Reading a nanobody interface, one step at a time

The surface this nanobody covers is a patch of helix and loop on a response regulatory domain-containing protein from Cytophagales. It offers an exposed tryptophan, a loop rich in alanine and glycine, and the start of a helix where two prolines and a valine sit beside two glutamines. A few charged residues lie around it.

The target sequence: MPKKLRSVVLIDDNETTIFLNNRLLTRLEVADNVLTFSRAEQAFDALWGTETAGAPAHGAPDLVFVDLKMPGMDGFEFLQRFNELPEPVRQQTVLTVLTTSMHAADTARVAQYPNIEYLSKPLTEEKMEKLLKKRF

The starting nanobody: QVQLQESGGGLVQPGGSLRLSCAASGSVSSINYMGWYRQVPGKERELVATISSNGRTYFADSARGRFTISRGNAKNTVYLQMNNLKPEDTAVYYCWSLRGFSPESQTWGQGTQVTVSS

Modelled complex:
Amino acid sequence: MPKKLRSVVLIDDNETTIFLNNRLLTRLEVADNVLTFSRAEQAFDALWGTETAGAPAHGAPDLVFVDLKMPGMDGFEFLQRFNELPEPVRQQTVLTVLTTSMHAADTARVAQYPNIEYLSKPLTEEKMEKLLKKRF
Amino acid sequence: QVQLQESGGGLVQPGGSLRLSCAASGSVSSINYMGWYRQVPGKERELVATISSNGRTYFADSARGRFTISRGNAKNTVYLQMNNLKPEDTAVYYCWSLRGFSPESQTWGQGTQVTVSS
Repeated sequence: MPKKLRSVVLIDDNETTIFLNNRLLTRLEVADNVLTFSRAEQAFDALWGTETAGAPAHGAPDLVFVDLKMPGMDGFEFLQRFNELPEPVRQQTVLTVLTTSMHAADTARVAQYPNIEYLSKPLTEEKMEKLLKKRF
Repeated sequence: QVQLQESGGGLVQPGGSLRLSCAASGSVSSINYMGWYRQVPGKERELVATISSNGRTYFADSARGRFTISRGNAKNTVYLQMNNLKPEDTAVYYCWSLRGFSPESQTWGQGTQVTVSS
């Protein structure tokens, strides 16, 4: 079993997806804390916003799952803002796109950023185990 | 604003050790990260090691296992202990700090030369 993570963040506007993924992560005992957000801009502000200057309440997240297609800030904009963070901040977090999109244009856009994982929905135990082994 | 002053560089033989110090002054209460980058002339600065305000550390692969980093929060000072130094560690070492998470809030020291040569 990989070492238990401190925190995992789920970002998806679909309530059913959030519920199912939270249930999976809890059953697998992946992390001490699972944080969920239905809006990417709220997630970004909570984790790295100016209101959290100093220290975030839960520390830097170990792992973030973000969907590409969301109202308001979408997953591509989230990636761009994450990549604008200084390298030492980015190095603390594994960022994983979790999406139904397998279009070549979408994967190519994500591939422009270093060290981003790309997984298709649904999130499964097997996908989770492979991700943890690869990055943790 | 934040000002950073490095010290502790110098000439050392391969296998030797050096301890770098960086003291922060000015608006230091909101510093989230401090650390060290290094630069060889003609190359980009590369990250060496960082420490967060809550004590979490990161090391580049080239430094892992040989270097340690610590922070004296009362003085807003960061230390880089460099052991088993190699000629490829020769560089100007820059102290670095970050207030908040924005690139615009980065501050750099003037640099201190580390030379590893017989």

Structures and outcomes here are all computed, with no affinity measurement behind them. Numbering runs sequentially along each chain, without an antibody scheme, and mutations always belong to the binder.

At the outset, the binder's CDR1 lays Tyr33 against the target's Val89 and Gln92. CDR2 reaches target Pro88, Asp62 and Gln91, while CDR3 covers target Trp48, Pro86, Pro88 and Val89. Each step is made on the reference, the best design up to that point, and compared with it.

Would G100P + F101T count as affinity maturation? Prediction: no, it erodes affinity severely. In CDR3, Gly100 only grazes the target's Ala53, but Phe101 lies against its Trp48 and Val89. The variant cannot be placed on the target with confidence. Threonine gives up a broad nonpolar ring and proline restricts the backbone, so either could be responsible.

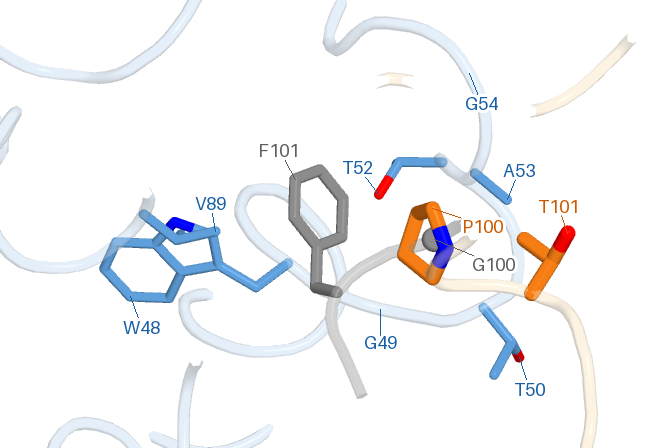
G100P + F101T laid onto the earlier design's pose near target Trp48, Ala53 and Val89, with old side chains gray, new ones orange and target residues blue. Only one of the repeated predictions is pictured each time, with dashes for its possible hydrogen bonds; the text goes by what most predictions agree on, which may be fewer bonds.

Will the target be bound less tightly after S102D + P103R? Prediction: yes, less tightly. Both CDR3 residues face the target's Pro86, Ser102 lightly and Pro103 more fully. No reliable binding pose emerges for the variant. Two charges may suit this nonpolar spot poorly, and losing the binder's proline may also loosen the loop.

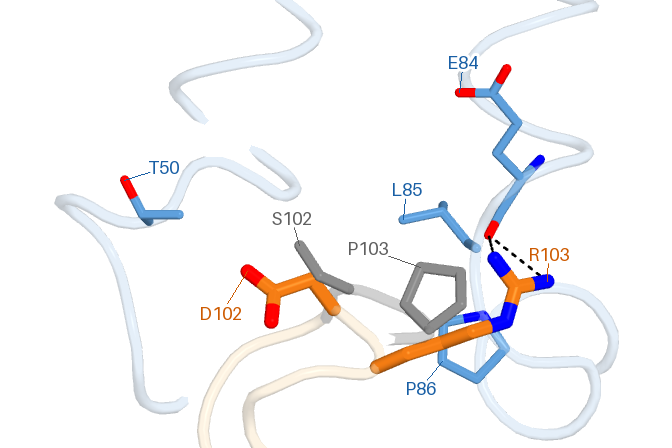
S102D + P103R near target Glu84, Leu85 and Pro86.

Tighter or looser binding after Y33W? Prediction: much looser. Tyr33 of CDR1 rests on the target's Val89 and Gln92, and with tryptophan there the pose becomes uncertain. This mutation comes alone, so the loss belongs to position 33. The larger double ring probably does not fit.

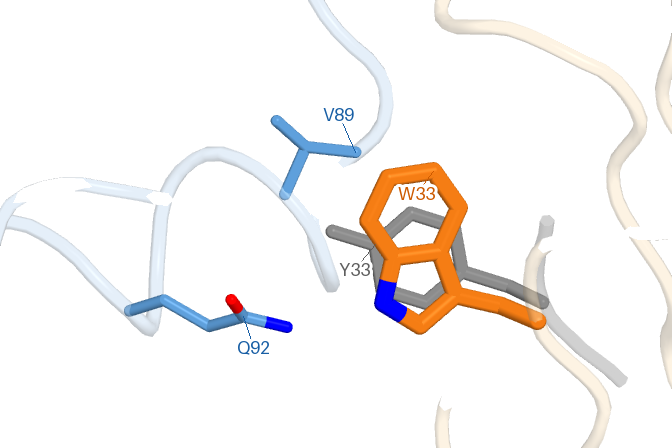
Y33W beside target Val89 and Gln92.

Does Y58H + L98V mature affinity? Prediction: no, affinity falls sharply. Tyr58 in CDR2 leans on the target's Gln91, and Leu98 in CDR3 on its Pro86. Both replacements are smaller and might leave gaps, but the variant has no trustworthy pose to show which matters.

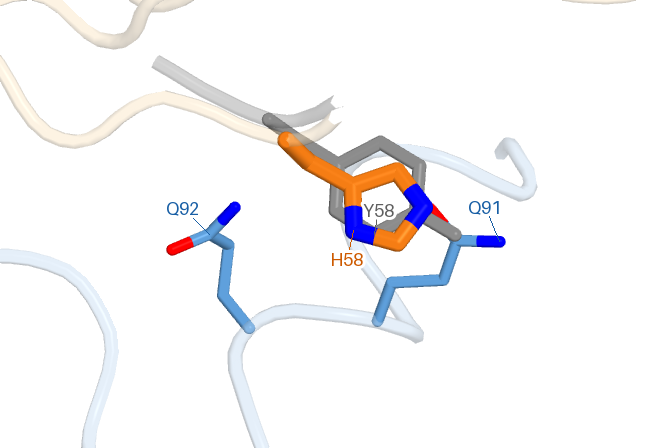
Y58H beside target Gln91 and Gln92.

Is the target held less tightly after F101Y? Prediction: no, about equally tightly. Tyrosine meets the target's Trp48 and Val89 just as phenylalanine does. The ring seems to do the work, with the added hydroxyl merely tolerated. The starting design remains the reference.

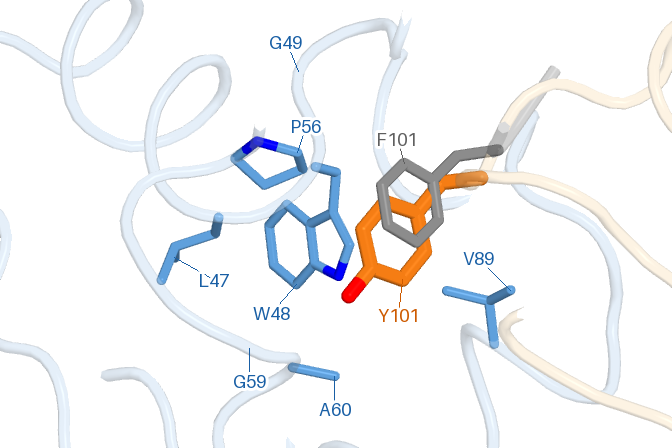
F101Y among target Trp48, Pro56 and Val89.

Tighter or looser with N32A + S102I? Prediction: far looser. Asn32 in CDR1 skims the target loop from Ala53 to Ala55, and Ser102 skims target Pro86. Such faint contacts do not explain why the variant loses a dependable pose. These polar residues may help to shape the binder's own loops.

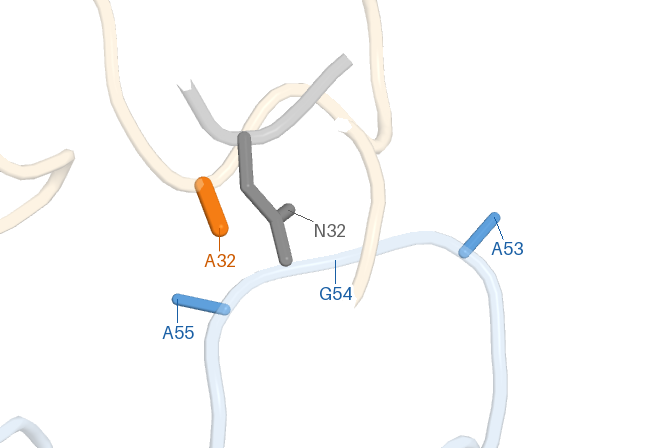
N32A beside target Ala53, Gly54 and Ala55.

Would S53Y be an affinity-maturing change? Prediction: no, affinity stays about flat. Ser53 in CDR2 makes no lasting contact, and tyrosine only brushes the target's Pro56. A large side chain apparently adds little when it buries so little, and the mutation is not kept.

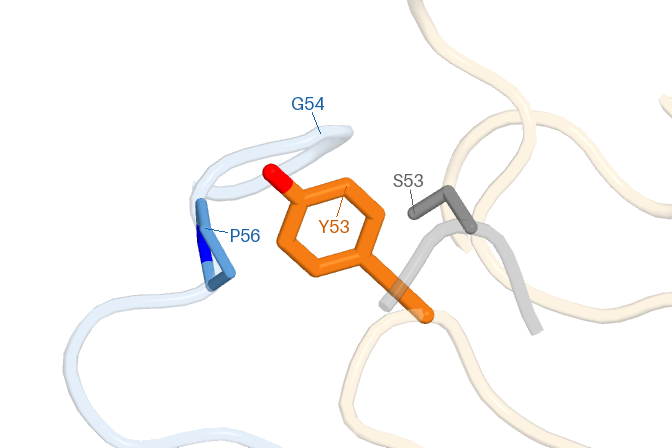
S53Y near target Gly54 and Pro56.

Does the hold on the target weaken after N54D + F101Y? Prediction: no, it tightens. Asn54 in CDR2 has no stable partner, whereas the similarly sized but negative Asp54 forms a salt bridge with the target's Arg6. Tyr101 keeps the contacts with target Trp48 and Val89. Since F101Y alone makes little difference, the new charge pair is the likely source of the gain. Both mutations enter the reference.

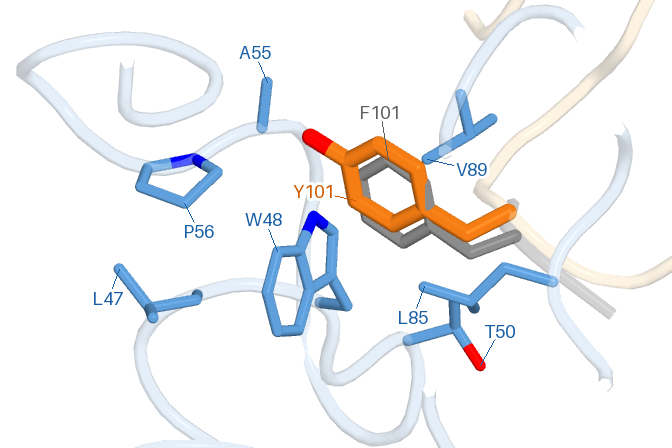
F101Y, one mutation of the pair, among target Trp48, Pro56, Leu85 and Val89.

Which way does binding move after Y58R + S102Y, tighter or looser? Prediction: much looser. Arginine replaces the ring that meets the target's Gln91, and a bulky tyrosine replaces a serine lying lightly against its Thr50 and Pro86. The variant finds no convincing pose. Crowding at 102 is plausible, though the new charge at 58 could matter as well.

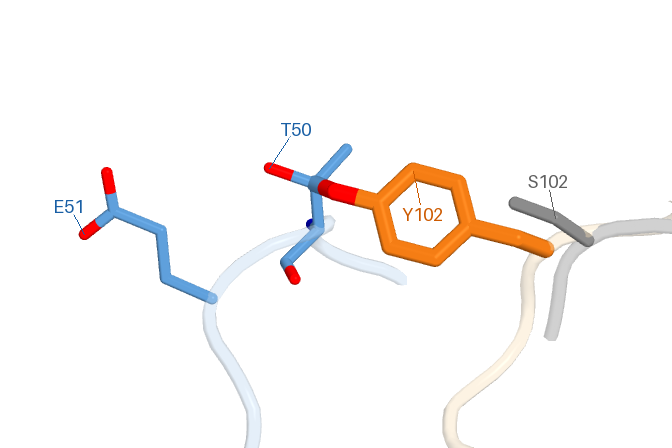
S102Y near target Thr50 and Glu51.

Is Y33L + Y101W a gain in affinity? Prediction: no, it stays roughly level. Leu33 keeps tyrosine's contacts with the target's Val89 and Gln92 and also reaches its Pro88. Trp101 still covers target Trp48 and Val89. Nonpolar bulk seems to serve at both sites, although a gain at one could mask a loss at the other. The reference is unchanged.

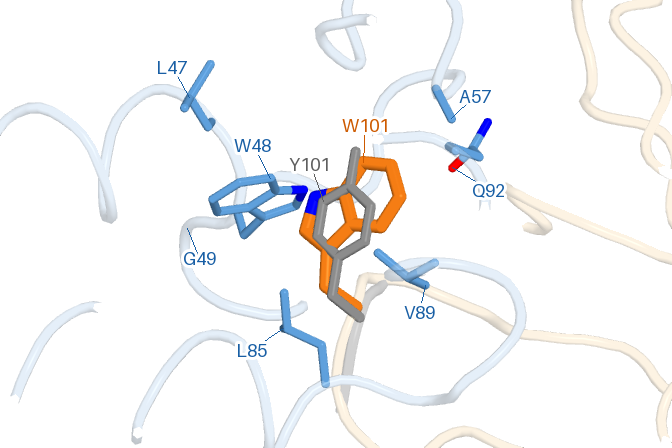
Y101W among target Trp48, Leu85 and Val89.

Will binding be less tight after Y58S + S102P? Prediction: yes, by a wide margin. Serine removes the ring beside the target's Gln91, while proline constrains CDR3 where it passes target Thr50 and Pro86. The variant's placement is unreliable. Every pair so far that alters Ser102 has lost ground, which casts suspicion on that position without isolating it.

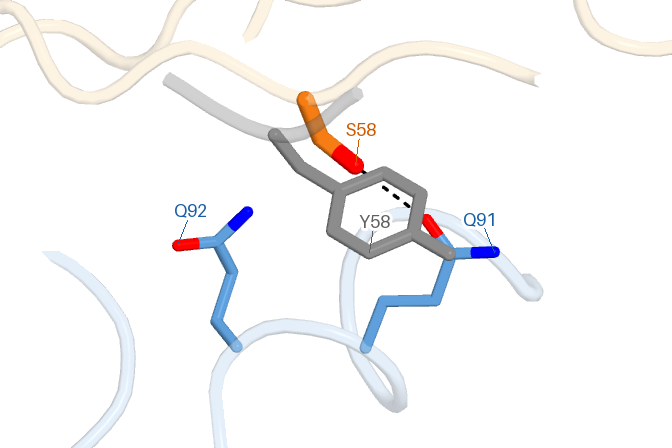
Y58S beside target Gln91 and Gln92.

Tighter or looser after R56W? Prediction: tighter. Arg56 in CDR2 looks well employed, with a salt bridge to the target's Asp62 and a hydrogen bond to the backbone of its Ala60. Yet it also presses against target Arg6, positive charge beside positive charge. Tryptophan gives up those contacts and lies against target Gln91 and Gln92, while the binder's Gln106 gains contact with target Pro86. Relief from repulsion and a broad ring over the glutamines probably outweigh the lost bonds. R56W joins the reference.

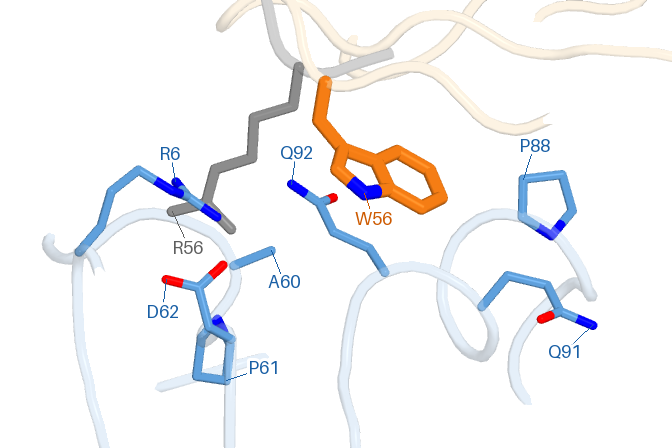
R56W among target Arg6, Ala60, Asp62, Gln91 and Gln92.

Would W56K + Y101F mature affinity? Prediction: no, it erodes affinity badly. Lys56 restores the salt bridge to the target's Asp62, touches its Gln92 and hydrogen-bonds to that residue's backbone, but loses Gln91. Phe101 keeps target Trp48 and Val89 and trades Pro56 for Thr52. The binder's Asn32 and Asp54 even gain hydrogen bonds, to target Gly54 and Arg6 respectively. Because phenylalanine and tyrosine performed alike earlier, lysine is the likelier culprit, and the extra polar bonds appear not to make up for the tryptophan.

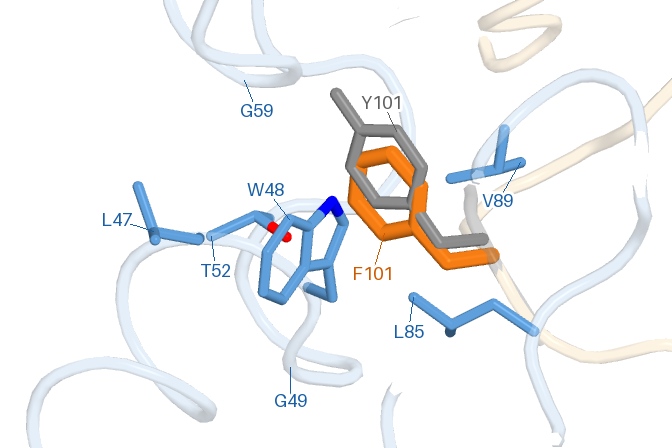
Y101F, one mutation of the pair, among target Trp48, Thr52 and Val89.

Is the target bound less tightly after D54Y + Y58F? Prediction: yes, far less tightly. Tyrosine at 54 removes the charge that pairs with the target's Arg6, while phenylalanine at 58 drops only a hydroxyl from the ring beside target Gln91. No credible pose results. The lost salt bridge is the more natural explanation, though the two mutations are not separated.

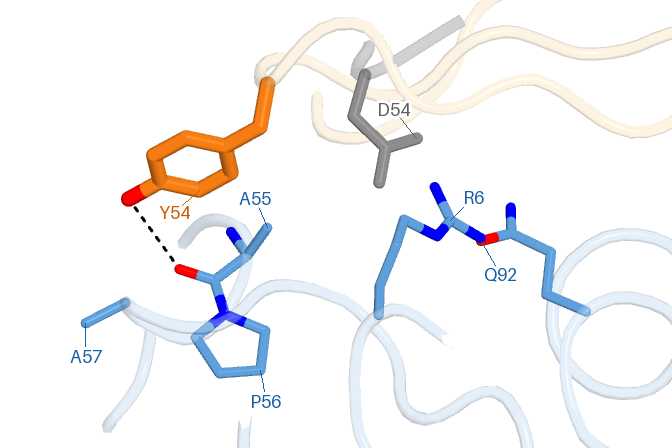
D54Y near target Arg6, Pro56 and Gln92.

Tighter or looser binding with Y101V? Prediction: looser. By now Tyr101 touches the target's Trp48, Pro56 and Val89. Valine keeps Trp48 and Val89 and picks up Leu85, but no longer reaches Pro56, and the binder's Gln106 slips off target Pro86. Being nonpolar seems insufficient here, probably because this patch needs the breadth of a ring.

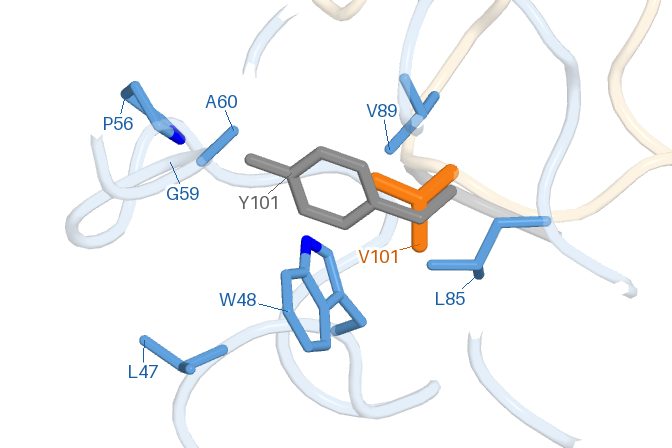
Y101V among target Trp48, Pro56, Leu85 and Val89.

Can Y33V + Y101F be called affinity-maturing? Prediction: no, affinity drops steeply. In this reference Tyr33 covers the target's Pro88, Val89 and Gln92 and hydrogen-bonds to Gln92. Valine is short and has no hydroxyl, and the variant's pose is in doubt. Phe101 preserves the ring that faces target Trp48, so suspicion falls mainly on position 33. Since leucine was tolerated there in another pair, lost reach may matter more than the lost hydrogen bond.

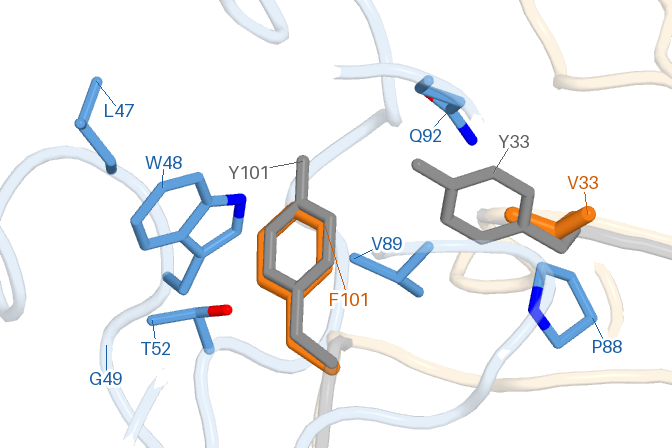
Y33V + Y101F near target Trp48, Pro88, Val89 and Gln92.

Will the target be held less tightly after T57R + Y58G? Prediction: no, more tightly. Neither threonine nor arginine at 57 makes a persistent target contact, and Gly58 retains only a trace of tyrosine's contact with the target's Gln91. However, the backbone of the binder's Phe59 now hydrogen-bonds to Gln91, while its Gln106 loses target Pro86. Glycine may let this end of CDR2 settle closer, though a contribution from Arg57 cannot be excluded. Both are carried forward, so the earlier losses involving position 58 do not mean that its tyrosine is indispensable.

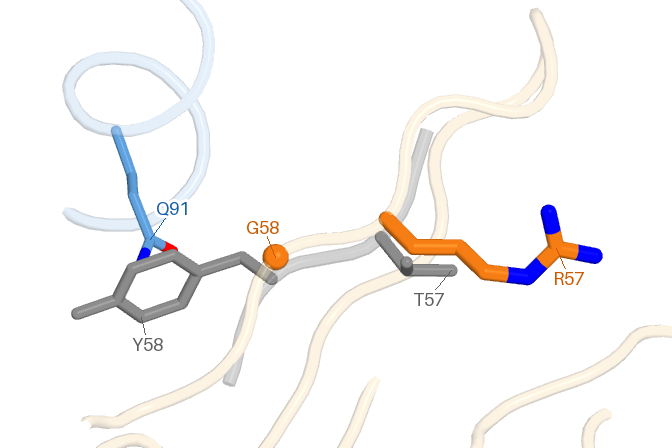
T57R + Y58G near target Gln91.

Tighter or looser after D54E + L98I? Prediction: much looser. Asp54 holds both a salt bridge to the target's Arg6 and a hydrogen bond to its Gln92. Glutamate, with the same charge and one more carbon, loses both and merely grazes target Gly59 and Ala60. Ile98 still meets target Pro86, as leucine does. The contacts point to position 54, where length appears to matter along with charge, though isoleucine's different branching may contribute.

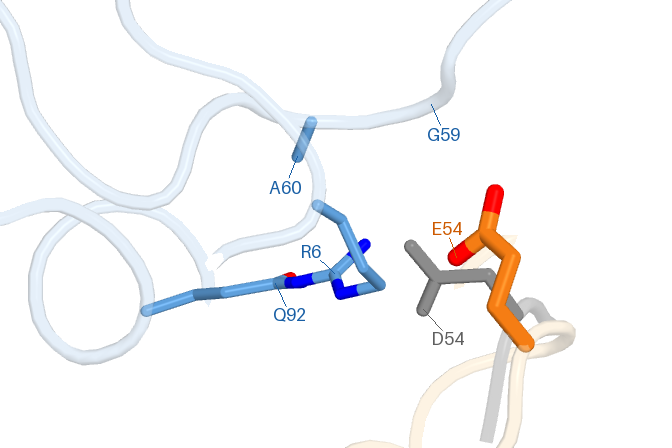
D54E near target Arg6, Gly59, Ala60 and Gln92.

The best design overall carries N54D + R56W + T57R + Y58G + F101Y. It is predicted to bind far better than the starting nanobody, and its interface is modelled with confidence.

Its sequence: QVQLQESGGGLVQPGGSLRLSCAASGSVSSINYMGWYRQVPGKERELVATISSDGWRGFADSARGRFTISRGNAKNTVYLQMNNLKPEDTAVYYCWSLRGYSPESQTWGQGTQVTVSS

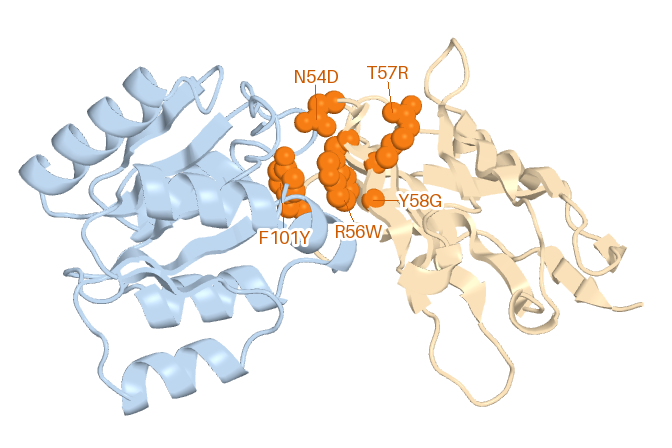
The whole final complex, with the target pale blue, the binder pale orange and side chains that differ from the start shown as orange spheres.

So what does this target want from a binder? The predictions favor nonpolar cover over its Pro86, Pro88 and Val89, supplied by the binder's Tyr33, Trp96, Leu98 and Pro103, with framework Leu47 and CDR2 Thr50 also meeting Pro88. Position 33 seems to need intermediate bulk, tyrosine or perhaps leucine. Position 101 does best with an aromatic ring against target Trp48 and Val89.

In CDR2, the predictions favor a short acidic side chain at 54 for target Arg6 and Gln92, and tryptophan at 56 across target Gln91 and Gln92. Arg57 and Gly58 are favored as a pair, accompanied by a backbone hydrogen bond from binder Phe59 to target Gln91.

They argue against a positive charge at 56, even one that earns a salt bridge, against tryptophan or valine at 33, and against small side chains at 101. Glutamate or tyrosine at 54 also looks unpromising. On weaker evidence, drawn only from paired mutations, they favor leaving the binder's Asn32, Leu98, Gly100, Ser102 and Pro103 as they are.